Designing a minibinder against a HicB-like antitoxin

The target is a HicB-like antitoxin domain-containing protein from the Terrabacteria group.

Target sequence: MMKWRVVLEADAETGDWSVWCPELPGCVSAGETEEEALENIREAIALYLEPDPIELKSGAILREVSVG

Starting binder sequence: SNNSLSKKEVIIKKMVKGVKIFLKMVKKKLEEDDEEEGESKEEKLLRLKRKDKQVGQKALELGEKYSSDSEEDDKKFEKEIKKFIEELLKQQ

The predicted pose of the binder on its target:
């Protein structure tokens, strides 16, 4: 189980919540409550980490490594 | 010193706005359709929410393009992200 740090900020104008994952650039979400924002960012992180197709050409090789 | 937001902070705020628009439009789309065509509400929600990655990528692009902390850039961002999301949600 991998944990990700997220930053939450209440929007003073609307009362809803902004959330983002600093270690995953561009991974952001929101919610009407803190709990909703956390649930939504969990989903956004999962989508962010889904592998994109990789096309290999011209002698390139694909390898997998484990970290931690 | 000044209270101005950094460019990165402005872009993050715009991206969050884009996601908020997306989530509202997903909820609206779910309310419009019944469970027709052999797809449950839960299956439809999952299909629509998976588009979140494309919305995030577009929101980053538009946030960098309209990166000032100004009402003019906010309006341009909002207009373009809404149009993108509308077209995205028509697919499939």
């Amino acid at each position: 189980m991998m944990k990700w740090r997220v930053v939450l900020e209440a929007d003073a104008e609307t009362g809803d919540w902004s959330v983002w994952c600093p270690e995953l650039p561009g991974c952001v979400s929101a919610g009407e409550t803190e709990e909703e924002a956390l649930e939504n960012i969990r989903e956004a992180i999962a989508l962010y980490l889904e592998p994109d197709p990789i096309e290999l050409k011209s002698g390139a090789i694909l390898r997998e490594v484990s970290v931690g | 010193s000044n209270n101005s937001l950094s460019k990165k902070e402005v872009i993050i705020k715009k991206m969050v706005k884009g996601v908020k628009i997306f989530l509202k439009m997903v909820k609206k789309k779910l309310e419009e359709d019944d469970e027709e065509e052999g797809e449950s509400k839960e299956e439809k929600l999952l299909r629509l929410k998976r588009k979140d990655k494309q919305v995030g990528q577009k929101a980053l692009e538009l946030g960098e393009k309209y990166s000032s902390d100004s009402e003019e850039d906010d309006k341009k961002f909002e207009k373009e992200i809404k149009k993108f999301i509308e077209e995205l949600l028509k697919q499939q």

The structures and the effects of each sequence change are computed predictions, not measurements.

We begin with L46R, in helix 2 of the binder, and S70N, in a loop. Neither original residue has a steady contact with the target. Predicted affinity matches that of the starting design, which remains the incumbent, the best design so far. The new side chains also stay clear of the target, which probably explains the tie.

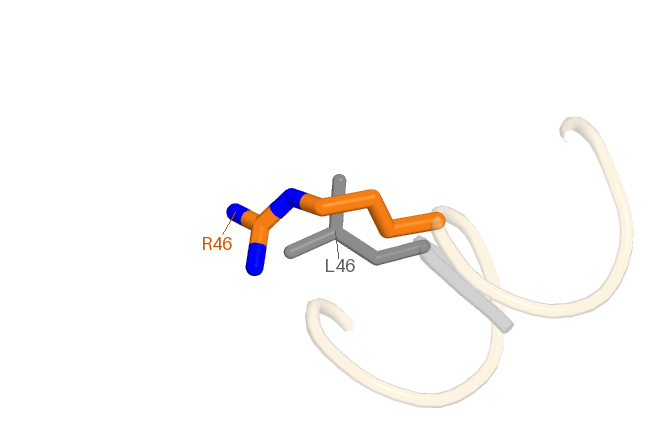
L46R has no target residue near enough to draw; in the close-ups, old side chains are gray, new ones orange and target residues blue. Each close-up shows one of several predicted models, with close polar atoms joined by dashes; the text counts only contacts that most of the models share.

The next variant combines M15P in helix 1 with D52H in helix 2. M15 rests against target G26 and V28, while D52 only grazes target A44 and L47. The binding prediction improves, and both substitutions are carried forward. P15 keeps the V28 contact, and H52 hydrogen-bonds to the backbone of target V28 while lying against S29 and A44. Binder K8 also gains contact with target W20, and binder K53 with target Y48. Histidine plausibly suits this largely nonpolar patch better than a carboxylate, which is costly to take out of water, but either substitution could be responsible.

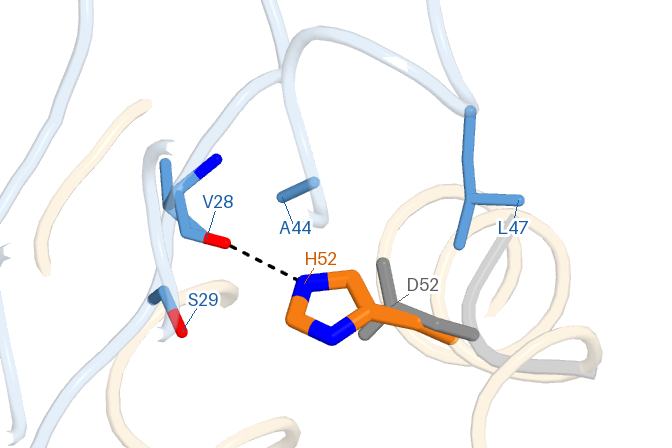
D52H with target V28, S29, A44 and L47.

Now take K8R and K13L in helix 1, with K49R in helix 2. K8 touches target W20, while K13 and K49 form salt bridges with target E9 and E43, respectively. It would seem that these leave predicted affinity where it was, so the incumbent stays. L13 loses its contact, but R8 takes over the bridge to E9. R49 keeps E43 and adds a hydrogen bond to target N40. Gains and losses may simply cancel.

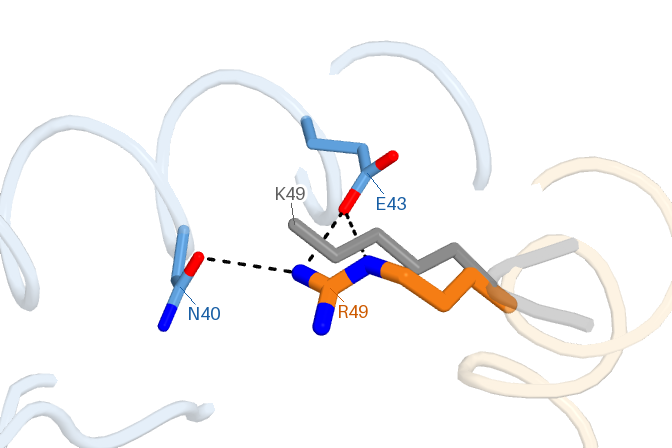
K49R with target N40 and E43.

I12T and K20Q both fall in helix 1. I12 lies against target W20, and K20 makes a salt bridge with target D16, a hydrogen bond to S18 and a contact with A30. Predicted affinity decreases sharply relative to the incumbent. T12 still meets W20, and Q20 retains S18 and A30, but the D16 bridge is gone, as is the contact of binder K8 with W20. Both the lost charge pair and a smaller, more polar partner for the tryptophan are likely costs.

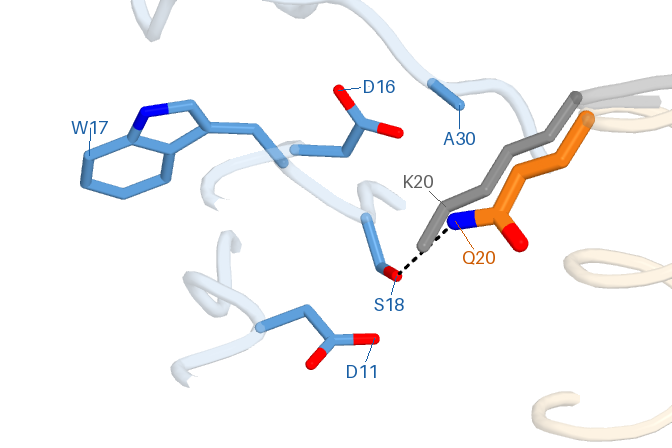
K20Q with target D11, D16, W17, S18 and A30.

P15A replaces the helix 1 proline that touches target V28, and E78I changes a helix 3 residue outside the interface. The binding prediction is unchanged, and neither is kept. A15 touches V28 in turn. Binder K53 gains a hydrogen bond to the backbone of target Y48, while binder K8 leaves W20. In this background, another small side chain appears able to stand in for proline.

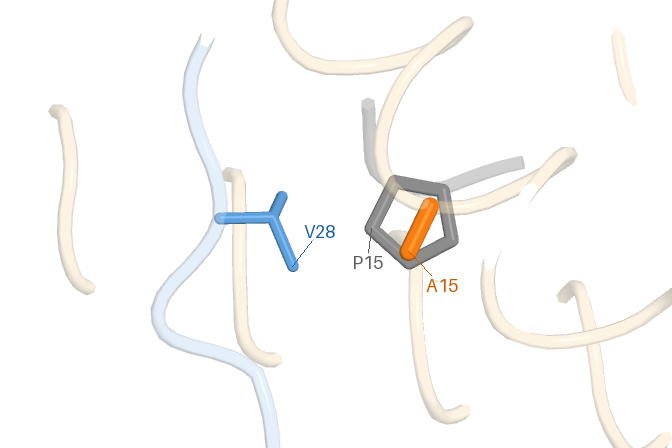
P15A with target V28.

I12P and R50P put a proline into each of helices 1 and 2. I12 contacts target W20, and R50 lies along target L47 while forming a salt bridge with E50. The pair would seem to leave modelled affinity far lower. P12 reaches W20 and V28, but P50 loses the bridge and only brushes L47, and binder H52 loses target S29. Proline lacks the amide hydrogen used in helical hydrogen bonding, so strain in either helix may add to these losses.

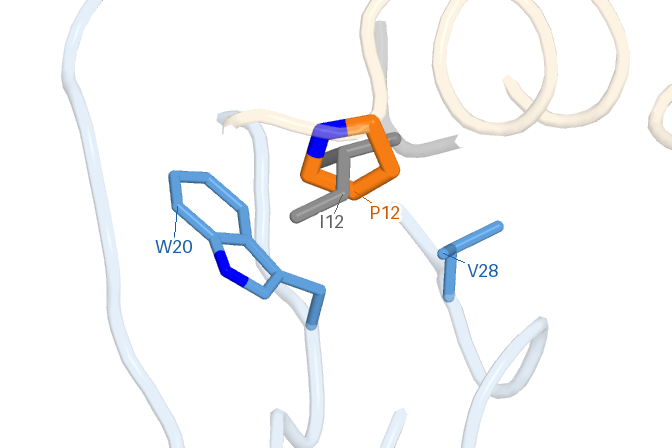
I12P with target W20 and V28.

Next come I12L and V16A in helix 1, where I12 meets target W20 and V16 sits against target S18 and V28. This variant's computed affinity falls far below the incumbent's. L12 still touches W20, but A16 reaches only S18. Helix 2 also loses contacts with target L47 and S29. Shortening the valine probably leaves a gap over V28, although leucine's different branching may contribute.

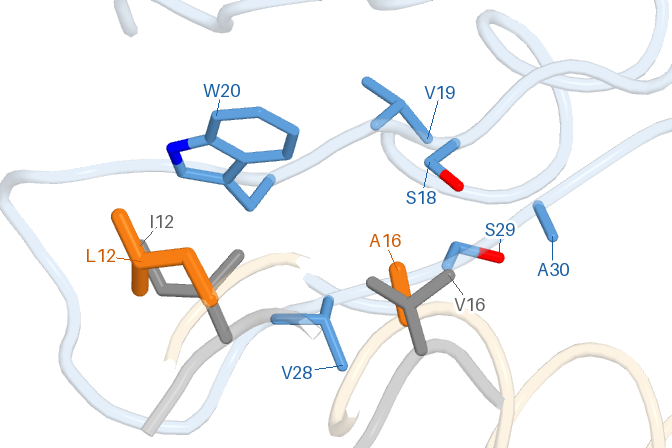
V16A and I12L with target residues including S18, W20 and V28.

V19A in helix 1 is joined by R50A and H52F in helix 2. V19 touches target S29, R50 engages target L47 and E50, and H52 bonds to the target backbone at V28 beside S29 and A44. Binding is predicted to weaken greatly. The binder can no longer be placed reliably, so its new contacts are unknown. Phenylalanine cannot make histidine's hydrogen bond and the alanines offer less surface, any of which could matter.

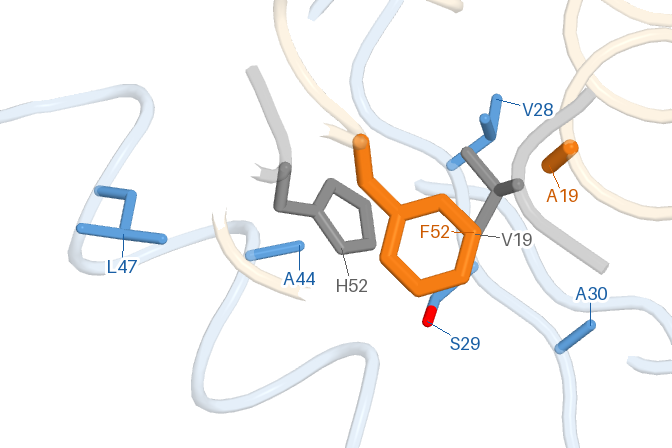
H52F and V19A with target V28, S29, A30, A44 and L47.

V19A is now paired with L23V, one turn along helix 1. V19 contacts target S29, and L23 lightly brushes target S29, A30 and N40. It would seem that the two leave predicted affinity much lower. A19 only skims target V28, V23 has no lasting contact, and binder H52 loses S29. New contacts elsewhere, including binder L60 with target P25, do not compensate. This face of helix 1 probably needs enough nonpolar bulk to reach the target strand.

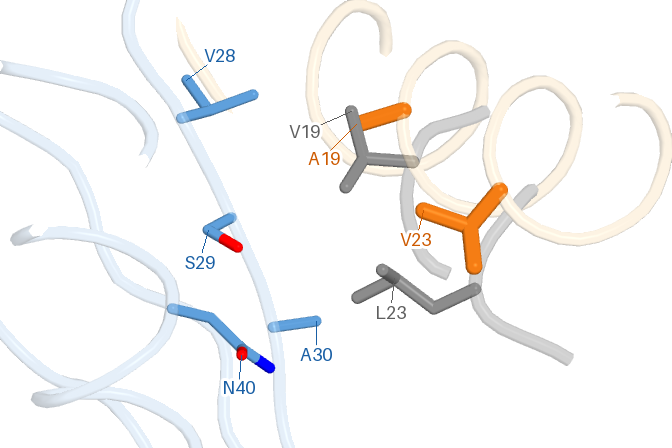
V19A and L23V with target V28, S29, A30 and N40.

Consider P15F in helix 1 with R50K in helix 2. P15 sits against target V28, and R50 against target L47 and E50. Predicted affinity drops steeply relative to the incumbent, and no dependable bound arrangement emerges. Since lysine preserves the charge at position 50, crowding by the phenylalanine is a reasonable suspicion, though the loss of arginine's reach cannot be excluded.

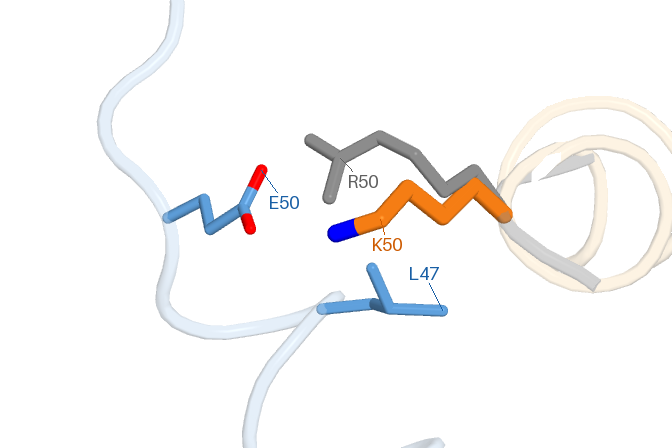
R50K, laid onto the earlier design's pose, with target L47 and E50.

K13R and K20I alter two helix 1 lysines. K13 pairs with target E9, while K20 pairs with target D16 and also meets S18 and A30. The binding prediction is much weaker, with the binder's position too uncertain for contacts to be read. Arginine keeps its positive charge, whereas isoleucine can supply neither a salt bridge nor a side-chain hydrogen bond. Together with the K20Q variant, this suggests that K20 matters.

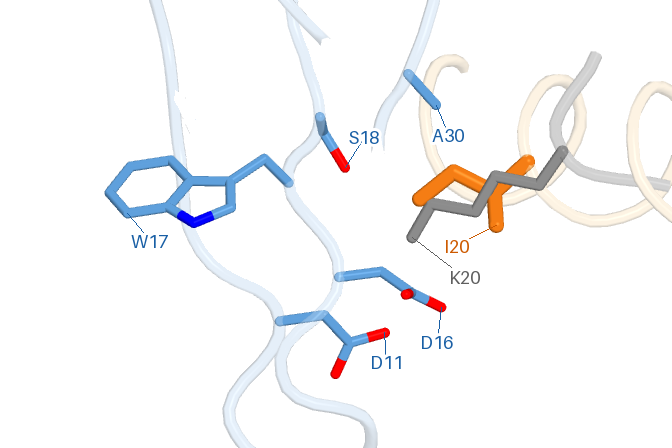
K20I with target D11, D16, W17, S18 and A30.

I12R changes the helix 1 partner of target W20, and D74E changes a helix 3 residue with no steady target contact. Modelled affinity would seem to be lower, so the incumbent stays. R12 keeps W20 and adds a salt bridge to target E9, while binder K8 loses W20. The added bridge apparently does not repay placing a flexible, charged side chain where a nonpolar one sat.

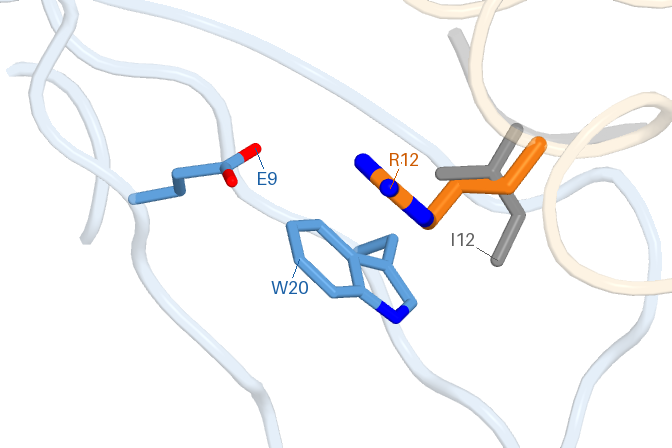
I12R with target E9 and W20.

I12F changes that same neighbour of target W20, this time alongside Q57L in helix 2, where glutamine makes no steady contact. Predicted affinity increases, and this variant becomes the incumbent. F12 spans target W20 and P22, and L57 grazes target P25, G26 and Y48. Binder L60 gains P25 and binder K53 bonds to the Y48 backbone, although contacts with target L47 and S29 are lost. An aromatic ring plausibly suits the tryptophan and proline rings, and leucine may help helix 2 settle against the target loop. Their shares cannot be separated here.

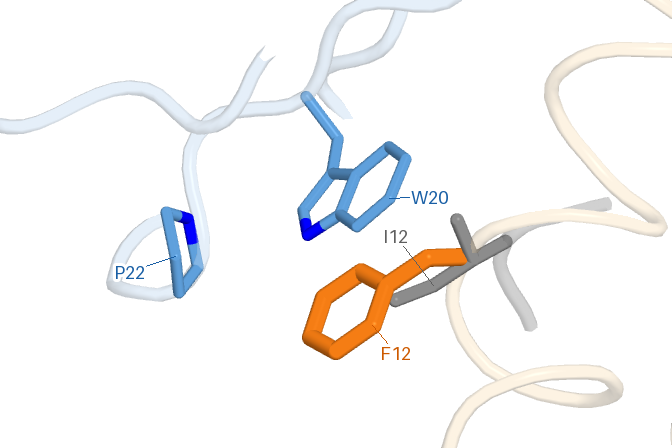
I12F with target W20 and P22.

K8E and M25L in helix 1 come with E37S in a loop. Of the old residues, only K8 has a steady contact, with target W20. The binding prediction improves, and all three enter the incumbent. E8 now sits near the like charge of target E9, L25 and S37 remain off the interface, and binder K53 loses its salt bridge to target D52. The contacts do not explain this gain.

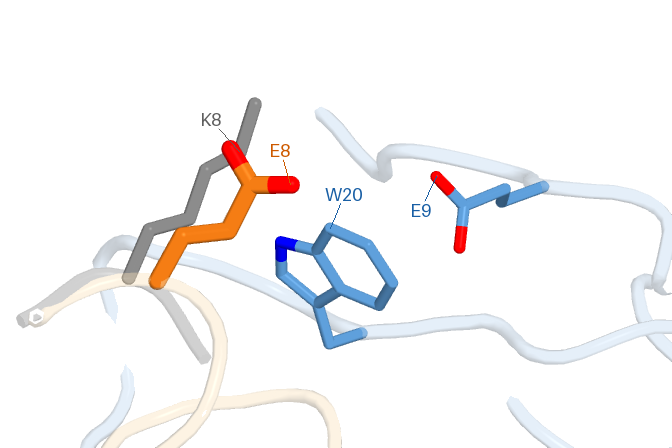
K8E with target E9 and W20.

P15A now accompanies two reversions, S37E in the loop and L57Q in helix 2. P15 touches target V28, S37 has no steady partner, and L57 skims target P25, G26 and Y48. It would seem that these leave expected affinity far lower. A15 keeps V28, but neither E37 nor Q57 engages the target. Binder F12 loses target P22, and binder K13 loses a contact with target W20. Because P15A was tolerated earlier, the reversions are the likelier cause, though proline may matter more in this background.

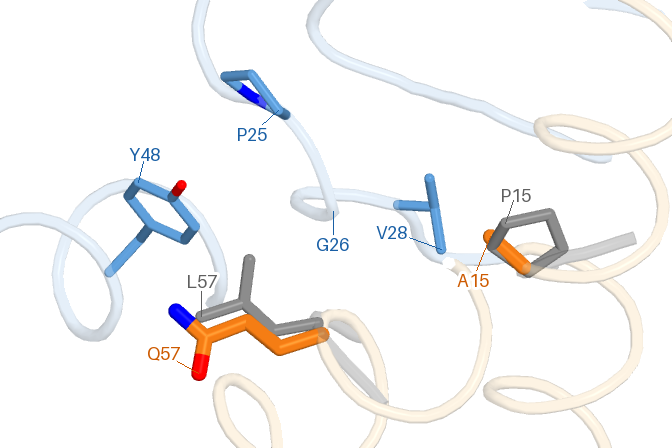
P15A and L57Q with target P25, G26, V28 and Y48.

P15I again changes the helix 1 residue against target V28, while E36D changes a loop residue off the interface. Predicted affinity decreases greatly, and the incumbent stands. I15 still touches V28, but binder F12 and K13 again lose target P22 and W20, respectively. A bulkier, branched side chain may shift helix 1 enough to loosen its neighbours.

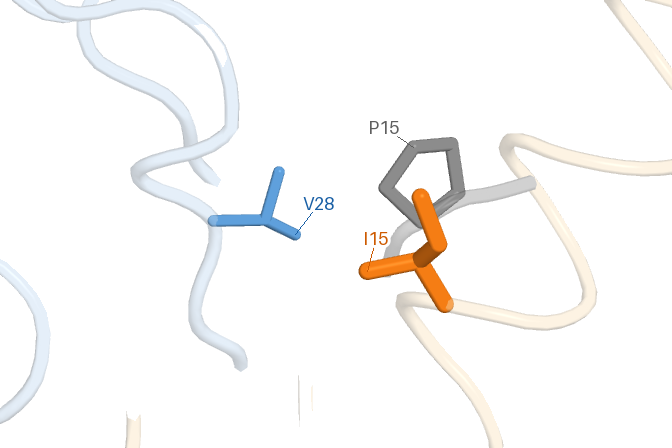
P15I with target V28.

The best design overall carries K8E, I12F, M15P, M25L, E37S, D52H and Q57L. It is predicted to bind far better than the start, with a confidently modelled interface.

Final binder sequence: SNNSLSKEEVIFKKPVKGVKIFLKLVKKKLEEDDEESGESKEEKLLRLKRKHKQVGLKALELGEKYSSDSEEDDKKFEKEIKKFIEELLKQQ

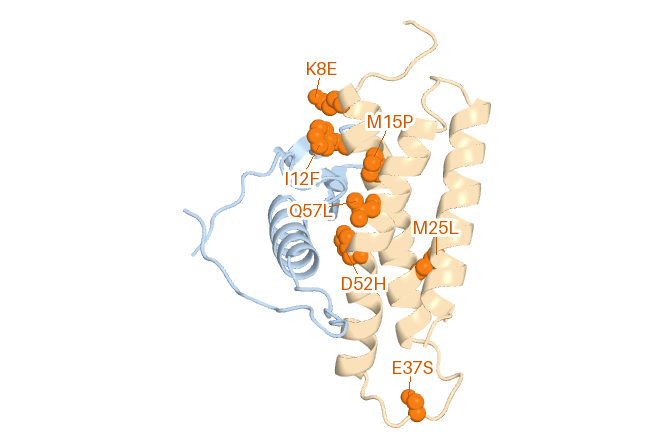
The final complex, with the target pale blue, the binder pale orange and side chains that differ from the start as orange spheres.

The predictions favor a binder whose helix 1 covers the target's strand surface around W20 and V28 with closely fitted nonpolar side chains. That means phenylalanine at binder position 12, a compact residue such as proline at 15, and valine-sized residues at 16 and 19. Binder K13 and K20 flank this patch and pair with target E9 and D16.

On helix 2, the favored design has histidine at 52 to bond with the target backbone at V28, and leucines at 57 and 60 near target P25. Binder K49 and R50 complement target E43 and E50, while binder K53 holds target Y48. Since substitutions came in groups, these individual preferences are inferences, and the value of binder E8, L25 and S37 remains unexplained.

The predictions disfavor variants that put a polar or charged residue at binder position 12, enlarge 15, trim the nonpolar residues at 16, 19 and 23, remove the positive charge at 20, or place prolines at 12 and 50.